Q: The target is gp41, a protein of the Mu-like prophage FluMu, and the binder is an antibody Fv.

Target: MKITLAKPVTYKEQEYKELDIDLDGLNGIDLMKANAAQRGNPDNVVPALSMGYQAQVAAFAANVPIEVIHQLCAPDFVKVTIEVQNFLLGRD

Starting Fv: VH: QVQLVQSGAEVKKPGASVKVSCKASGYDFEYYTMHWVRQAPGQGLEWMGRITWYFGITKYAPRLQDRVTMTRDTSTSTVYMELSSLRSEDTAVYYCARVERSSSSKVFYWGQGTTVTVSS VL: DVVMTQSPLSLPVTLGQPASISCKSSQSLQDENGKNYLNWFQQRPGQSPRRLIYEASNRFSGVPDRFSGSGSGTDFTLKISRVEAEDVGVYYCMQDYTSRWTFGQGTRLEIK

Predicted starting complex, target first:
Amino acid sequence: MKITLAKPVTYKEQEYKELDIDLDGLNGIDLMKANAAQRGNPDNVVPALSMGYQAQVAAFAANVPIEVIHQLCAPDFVKVTIEVQNFLLGRD
Amino acid sequence: QVQLVQSGAEVKKPGASVKVSCKASGYDFEYYTMHWVRQAPGQGLEWMGRITWYFGITKYAPRLQDRVTMTRDTSTSTVYMELSSLRSEDTAVYYCARVERSSSSKVFYWGQGTTVTVSS
Amino acid sequence: DVVMTQSPLSLPVTLGQPASISCKSSQSLQDENGKNYLNWFQQRPGQSPRRLIYEASNRFSGVPDRFSGSGSGTDFTLKISRVEAEDVGVYYCMQDYTSRWTFGQGTRLEIK
């Protein structure tokens, strides 16, 4: 999924105007690493439905700092996390 | 600027393995991707796969996926490409190619190439 | 996989004359925003590849303005307005629309 951001994100002096989210490039080990990175997040009860886990998976798939995903404007964040959720649940 | 230095030339026998290293010198950006591309003598460029530096996520060309492994060593800032069960057809120059973001465009850096010769 | 097809594969050119290289992809390289994921590389004899053009039509920094790229979707062209001796080498198109790069076969440019 190639997405042009409605609002660019700047993080550590790097500007992100777009994301290239390659979910098909991830394997089960990568998803387990994303879950391990969410250890201690109280909202990560069902990882496939957790926005924190979805954001971490998106960061892996796009090869960007997770802070870039966290700093997306609300419409961009929702678009990204819904795409990850649909991928994880097989709803496409 | 970033310079990519690859390990030296290697001569191998069929059935052996080879491990080529690629190390960046200069400025280091953590969220880059290292691609590997090879070129047999007199032939074109063939993409082998890539590894993301920070997360270590790999993707390989389907033709090579059962023989190629890419790893990175965070303590030495080095990326490795290992090709096993070598055949004469694997004789090639192997390039690492680093891709990172600069403002809103991709920046490509190429290593000098590593010649791998597979002969009986 | 996205197949990239270059023509011609051999291109002899007289110094000072124009040159044109075609690259066709088996699927569109254009995203929803109109961006084309097509690159042109030059490989001089004995050297690593060098990027000339990105996003189909943008010259990379330090590339002479006699090089230009055009096209969209599946059909792309690299042009050299006046060939110089230093332009001898092999030219490759490459797509990065998918995470798996694919290259054209290469076009060998030689001076007649």

What is the site like?

A: It pairs a helical patch around target F60, and the adjoining N63 loop, with polar residues including K2, E18 and D22. Antibody residues carry H: or L: for the heavy or light chain, numbered sequentially along each, and target residues have no prefix. All structures and effects on binding are computed from a model's assessment of the interface, not measured.

Q: What does L:N33G+L:Y97Q do?

A: It is predicted to bind far more weakly than the start. Originally L:N33 hydrogen-bonds to T4, while L:Y97 lies against K2 and makes a backbone hydrogen bond to it. The mutant cannot be placed reliably, so its contacts are unknown.

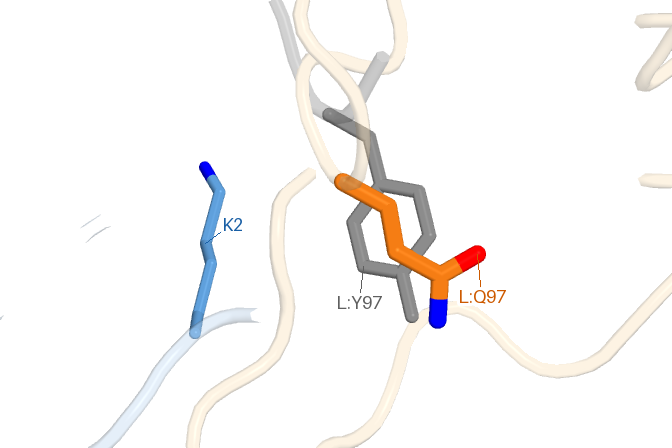
L:Y97Q is shown near K2, with the old side chain gray, the new one orange and the target blue. The close-ups each come from a single predicted structure, whose polar contacts are dashed; only those that persist from model to model count as bonds in the text.

Q: And H:F55Y+L:N33S?

A: Predicted affinity rises, making this the running best. In CDR-H2, H:Y55 keeps the ring's contacts with A59, F60 and N63 and adds a hydrogen bond to the V64 backbone. That plausibly outweighs the bond to T4 lost at L:S33.

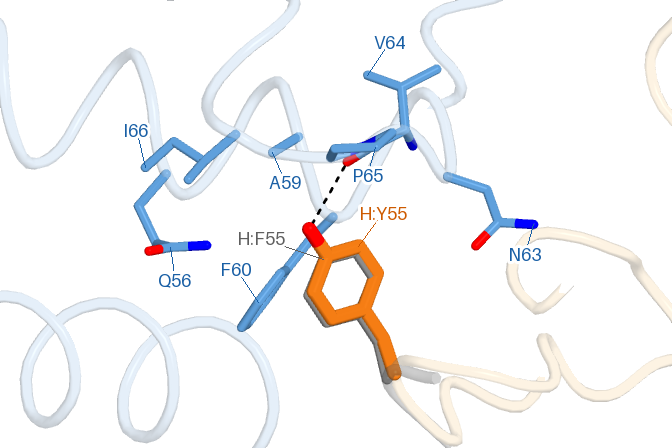
H:F55Y is shown with A59, F60, N63 and V64.

Q: What about H:R101P+H:S104G+L:D31T?

A: It outperforms the running best in silico and is carried forward. In CDR-H3, proline gives up arginine's contacts with Y16 and the E18 backbone, and glycine makes no lasting contact. L:T31 settles against K2, which also gains a backbone hydrogen bond from L:D96, though the like-charged H:K106 comes close. A better fit around K2 may explain the gain, but no mutation is isolated.

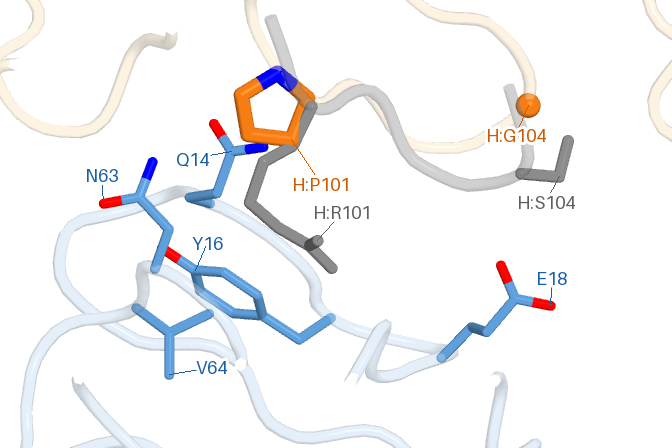
H:R101P+H:S104G is shown with Q14, Y16 and E18.

Q: How does H:I57N+H:K59N fare?

A: Predicted affinity falls sharply. H:N57 hydrogen-bonds to D30 but abandons isoleucine's packing against L26 and F60, while H:N59 loses the salt bridge to D22. H:Y31 also loses its bond to N63. One new polar contact seems poor compensation.

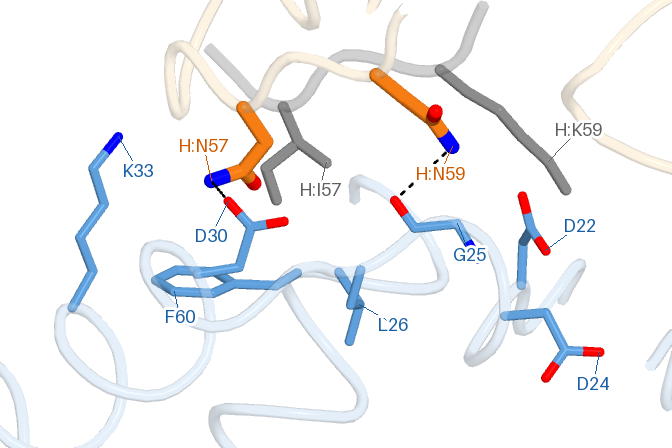
H:I57N+H:K59N is shown with D22, L26, D30 and F60.

Q: And H:T52S+L:T31D+L:Y97L?

A: This mutant is predicted to bind much worse. H:S52 still rests against N63, but L:D31 and L:L97 only graze K2, losing packing and a backbone hydrogen bond respectively. A looser hold on K2 may be responsible.

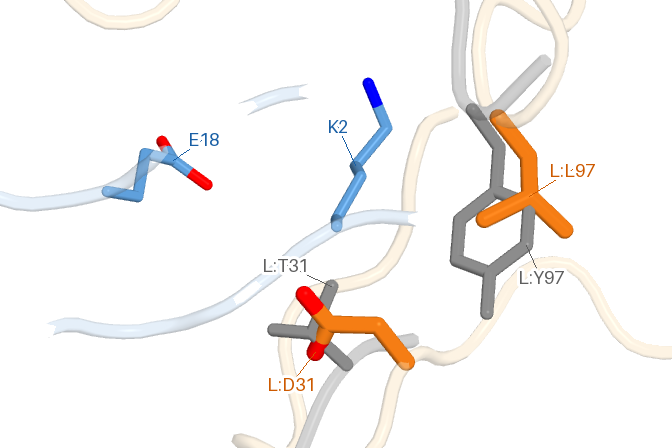
L:T31D+L:Y97L is shown with K2 and E18.

Q: What happens with H:Y55F+H:I57F+L:Y97E?

A: It underperforms in silico. H:F55 lacks the hydroxyl that bonds to V64 and also loses contact with A59, whereas H:F57 and L:E97 preserve their predecessors' contacts. Elsewhere, L:S99 lets go of D22 and L:E55 approaches the like-charged E18, so the cost may be shared.

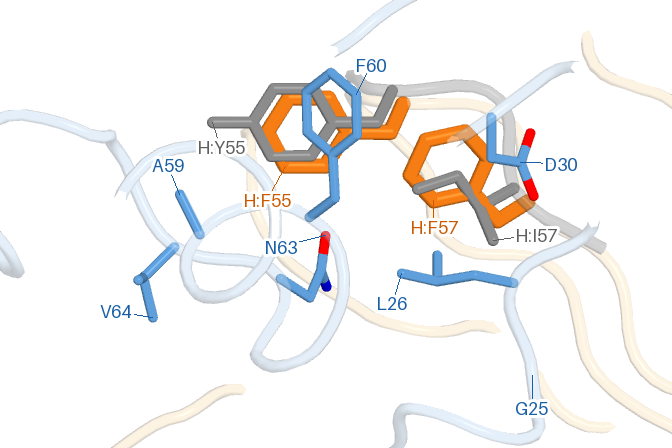
H:Y55F+H:I57F is shown with L26, D30, F60 and V64.

Q: What about H:T33S+H:W53L?

A: The pair is predicted to weaken binding. In CDR-H1, serine loses threonine's hydrogen bond to N63 despite keeping a hydroxyl, perhaps because threonine's methyl helps orient it. H:W53 has no stable target contact, and leucine there only brushes N63.

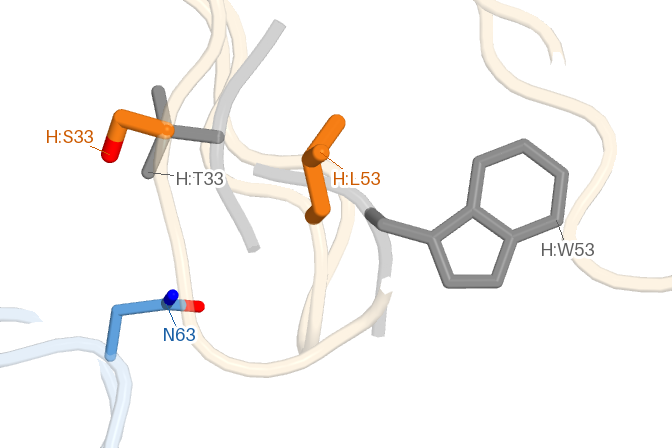
H:T33S+H:W53L is shown beside N63.

Q: And H:Y31M+L:Y37Q?

A: Predicted affinity falls. Methionine still covers V64 and P65, but the backbone hydrogen bond to N63 disappears. L:Q37 loses tyrosine's bond to E18 and most of its contact with K2. H:Y55 and H:I57 shed contacts too, suggesting a wider shift.

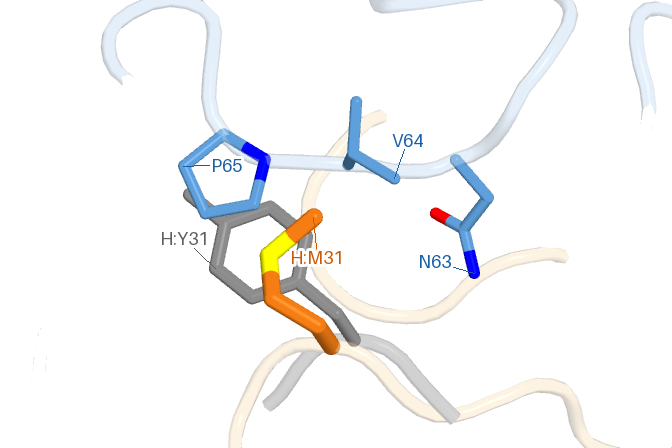
H:Y31M is shown with N63, V64 and P65.

Q: How does H:T33E+H:T52S+H:G104S compare?

A: It is predicted to bind more weakly. The two threonines supply a hydrogen bond and packing at N63, which their replacements hardly reach. Neither H:G104 nor H:S104 holds the target, so the losses at N63 are the likelier cause.

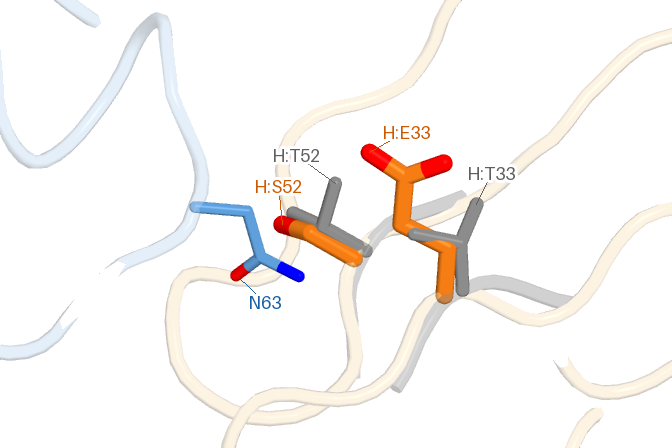
H:T33E+H:T52S is shown beside N63.

Q: What does H:Y32Q+H:I57Y+L:Y37Q do?

A: It underperforms by a wide margin in silico. In the running best, H:Y32 skims N63, H:I57 fits against L26, D30 and F60, and L:Y37 engages K2 and E18. No dependable arrangement emerges for the mutant, so contacts cannot assign the blame.

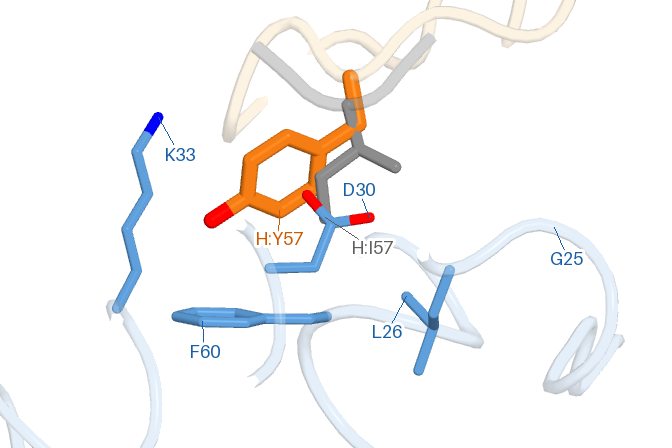
H:I57Y is shown with L26, D30 and F60.

Q: And L:Y37R+L:Y97F+L:S99N?

A: This combination is predicted to bind worse. L:R37 forms a salt bridge with E18 but loses tyrosine's packing against K2, while L:F97 and L:N99 retain the bonds to K2 and D22. A neutral ring may suit the neighbourhood of a lysine better than another positive charge.

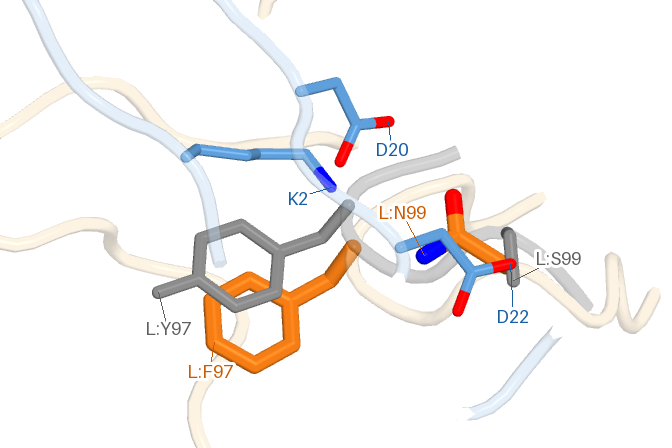
L:S99N+L:Y97F is shown with K2, D20 and D22.

Q: What about H:Y55F+L:S33Y?

A: Predicted affinity drops. L:Y33 keeps contact with T4, reaches I3 and hydrogen-bonds to K79, but H:F55 again forfeits the bond to V64, and L:E55 nears E18. The added contacts apparently fail to cover those costs.

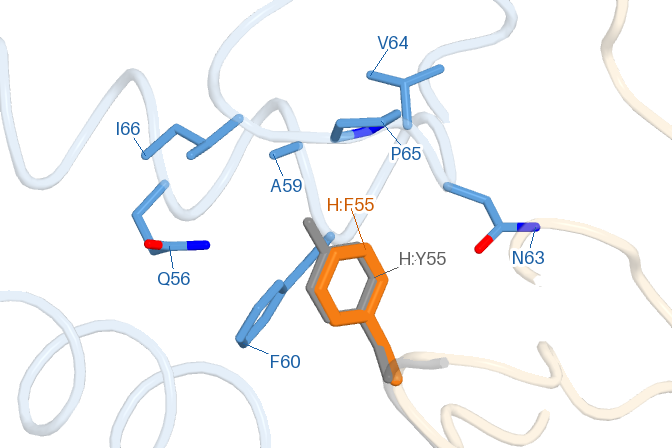
H:Y55F is shown with A59, F60, N63 and V64.

Q: How does H:R50V+H:S103W fare?

A: It is predicted to weaken binding. Tryptophan lies against E13 and E15 and makes a backbone hydrogen bond to Q14, where serine offers only glancing contacts. Valine, however, removes a salt bridge to D22, and the bonds from H:T33 to N63 and L:D96 to K2 vanish. These losses probably dominate.

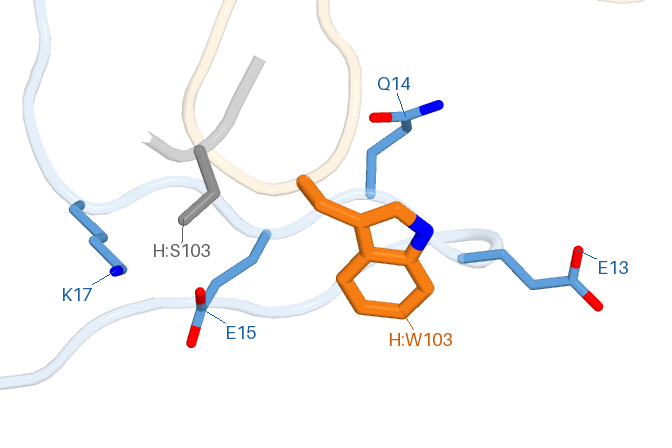
H:S103W is shown with E13, Q14, E15 and K17.

Q: And H:F29Q+H:I57N?

A: The mutant underperforms in silico. H:Q29 only grazes Q14, as phenylalanine does. H:N57 again trades packing against L26 and F60 for a hydrogen bond to D30, suggesting that this patch prefers a nonpolar partner.

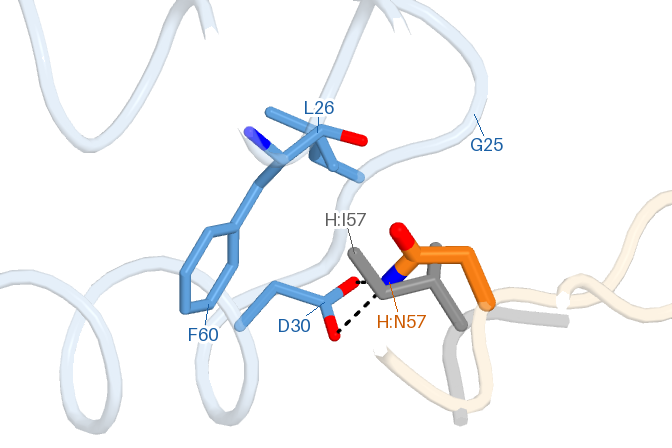
H:I57N is shown with G25, L26, D30 and F60.

Q: What happens with H:F29Y+H:T52Q?

A: It is predicted to bind more tightly and becomes the running best. H:Y29 rests against Q14 and hydrogen-bonds to Y16. The longer H:Q52 keeps contact with N63 while reaching the F60 backbone with a hydrogen bond. Both add a polar contact without sacrificing packing, and either or both could account for the gain.

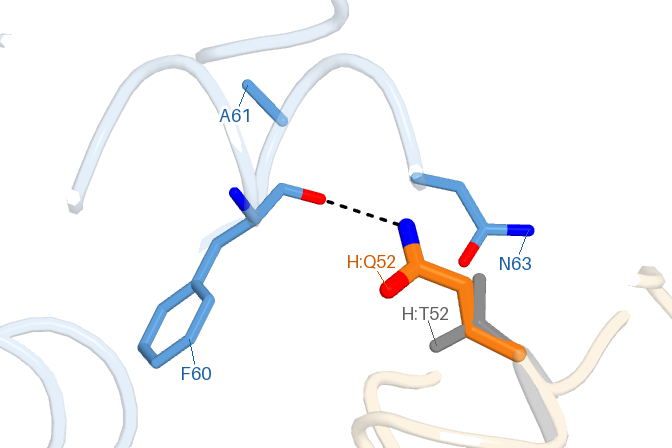
H:T52Q is shown with F60, A61 and N63.

Q: What about H:Y31F+H:K59N+L:E32R?

A: Predicted affinity falls. H:F31 stays against V64 and P65 but loses the backbone bond to N63, and H:N59 keeps G25 but loses the D22 salt bridge. L:E32R removes only a marginal contact with K79, so the heavy-chain losses look more important.

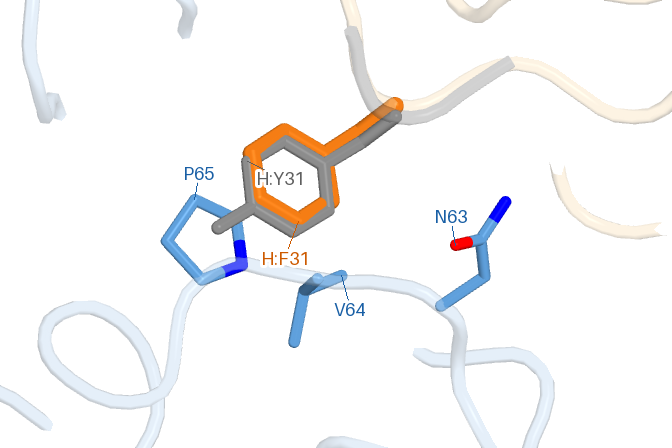
H:Y31F is shown with N63, V64 and P65.

Q: And H:R50N+L:Y97E?

A: It is predicted to bind worse. L:E97 makes a backbone hydrogen bond to K2, which L:Y97 only brushes in this running best, and H:S102 gains contacts with Q14 and Y16. Losing the H:R50 salt bridge to D22 and the H:Y31 bond to N63 seems to matter more.

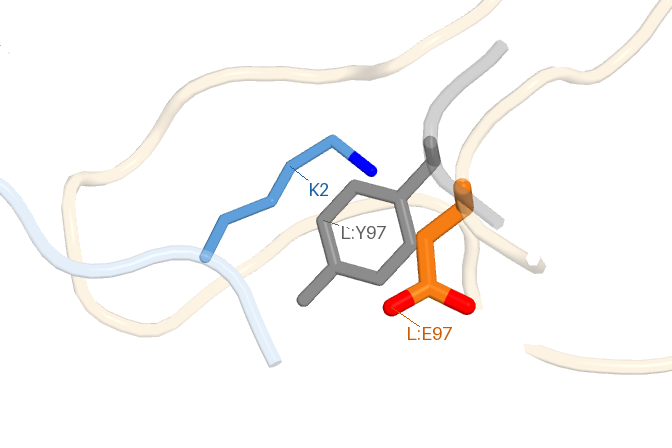
L:Y97E is shown beside K2.

Q: Which design is best overall?

A: The one carrying H:F29Y+H:T52Q+H:F55Y+H:R101P+H:S104G+L:D31T+L:N33S. It is predicted to bind far better than the start, with a confidently modelled interface.

Its sequence: VH: QVQLVQSGAEVKKPGASVKVSCKASGYDYEYYTMHWVRQAPGQGLEWMGRIQWYYGITKYAPRLQDRVTMTRDTSTSTVYMELSSLRSEDTAVYYCARVEPSSGSKVFYWGQGTTVTVSS VL: DVVMTQSPLSLPVTLGQPASISCKSSQSLQTESGKNYLNWFQQRPGQSPRRLIYEASNRFSGVPDRFSGSGSGTDFTLKISRVEAEDVGVYYCMQDYTSRWTFGQGTRLEIK

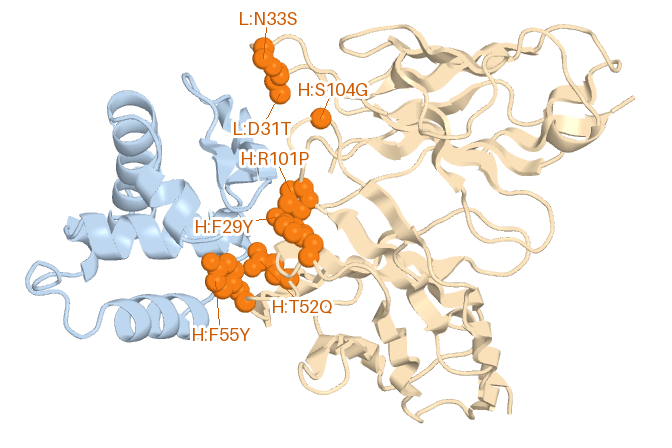
The whole final complex is shown with the target pale blue, the binder pale orange and the side chains that differ from the start as orange spheres.

Q: What does this target want from a binder?

A: The predictions favor a CDR-H2 that combines packing with hydrogen bonds to the target backbone: nonpolar H:I57 against L26 and F60, H:Y55 bonding to V64, and H:Q52 to F60. They also favor positive H:R50 and H:K59 at D22, H:Y31 and H:T33 at N63, and H:Y29 by Q14 and Y16. On the light chain, neutral L:T31 and aromatic L:Y37 sit against K2, while L:Y37 and L:K35 engage E18.

Since the mutations come in groups, each preference is an inference. The predictions disfavor mutants that remove a D22 salt bridge or the H:Y55 hydroxyl, loosen the hold on N63 or K2, or replace H:I57 with asparagine or an aromatic ring. Extra contacts from bulky residues such as H:W103 or L:Y33 do not make up for the losses that accompany them.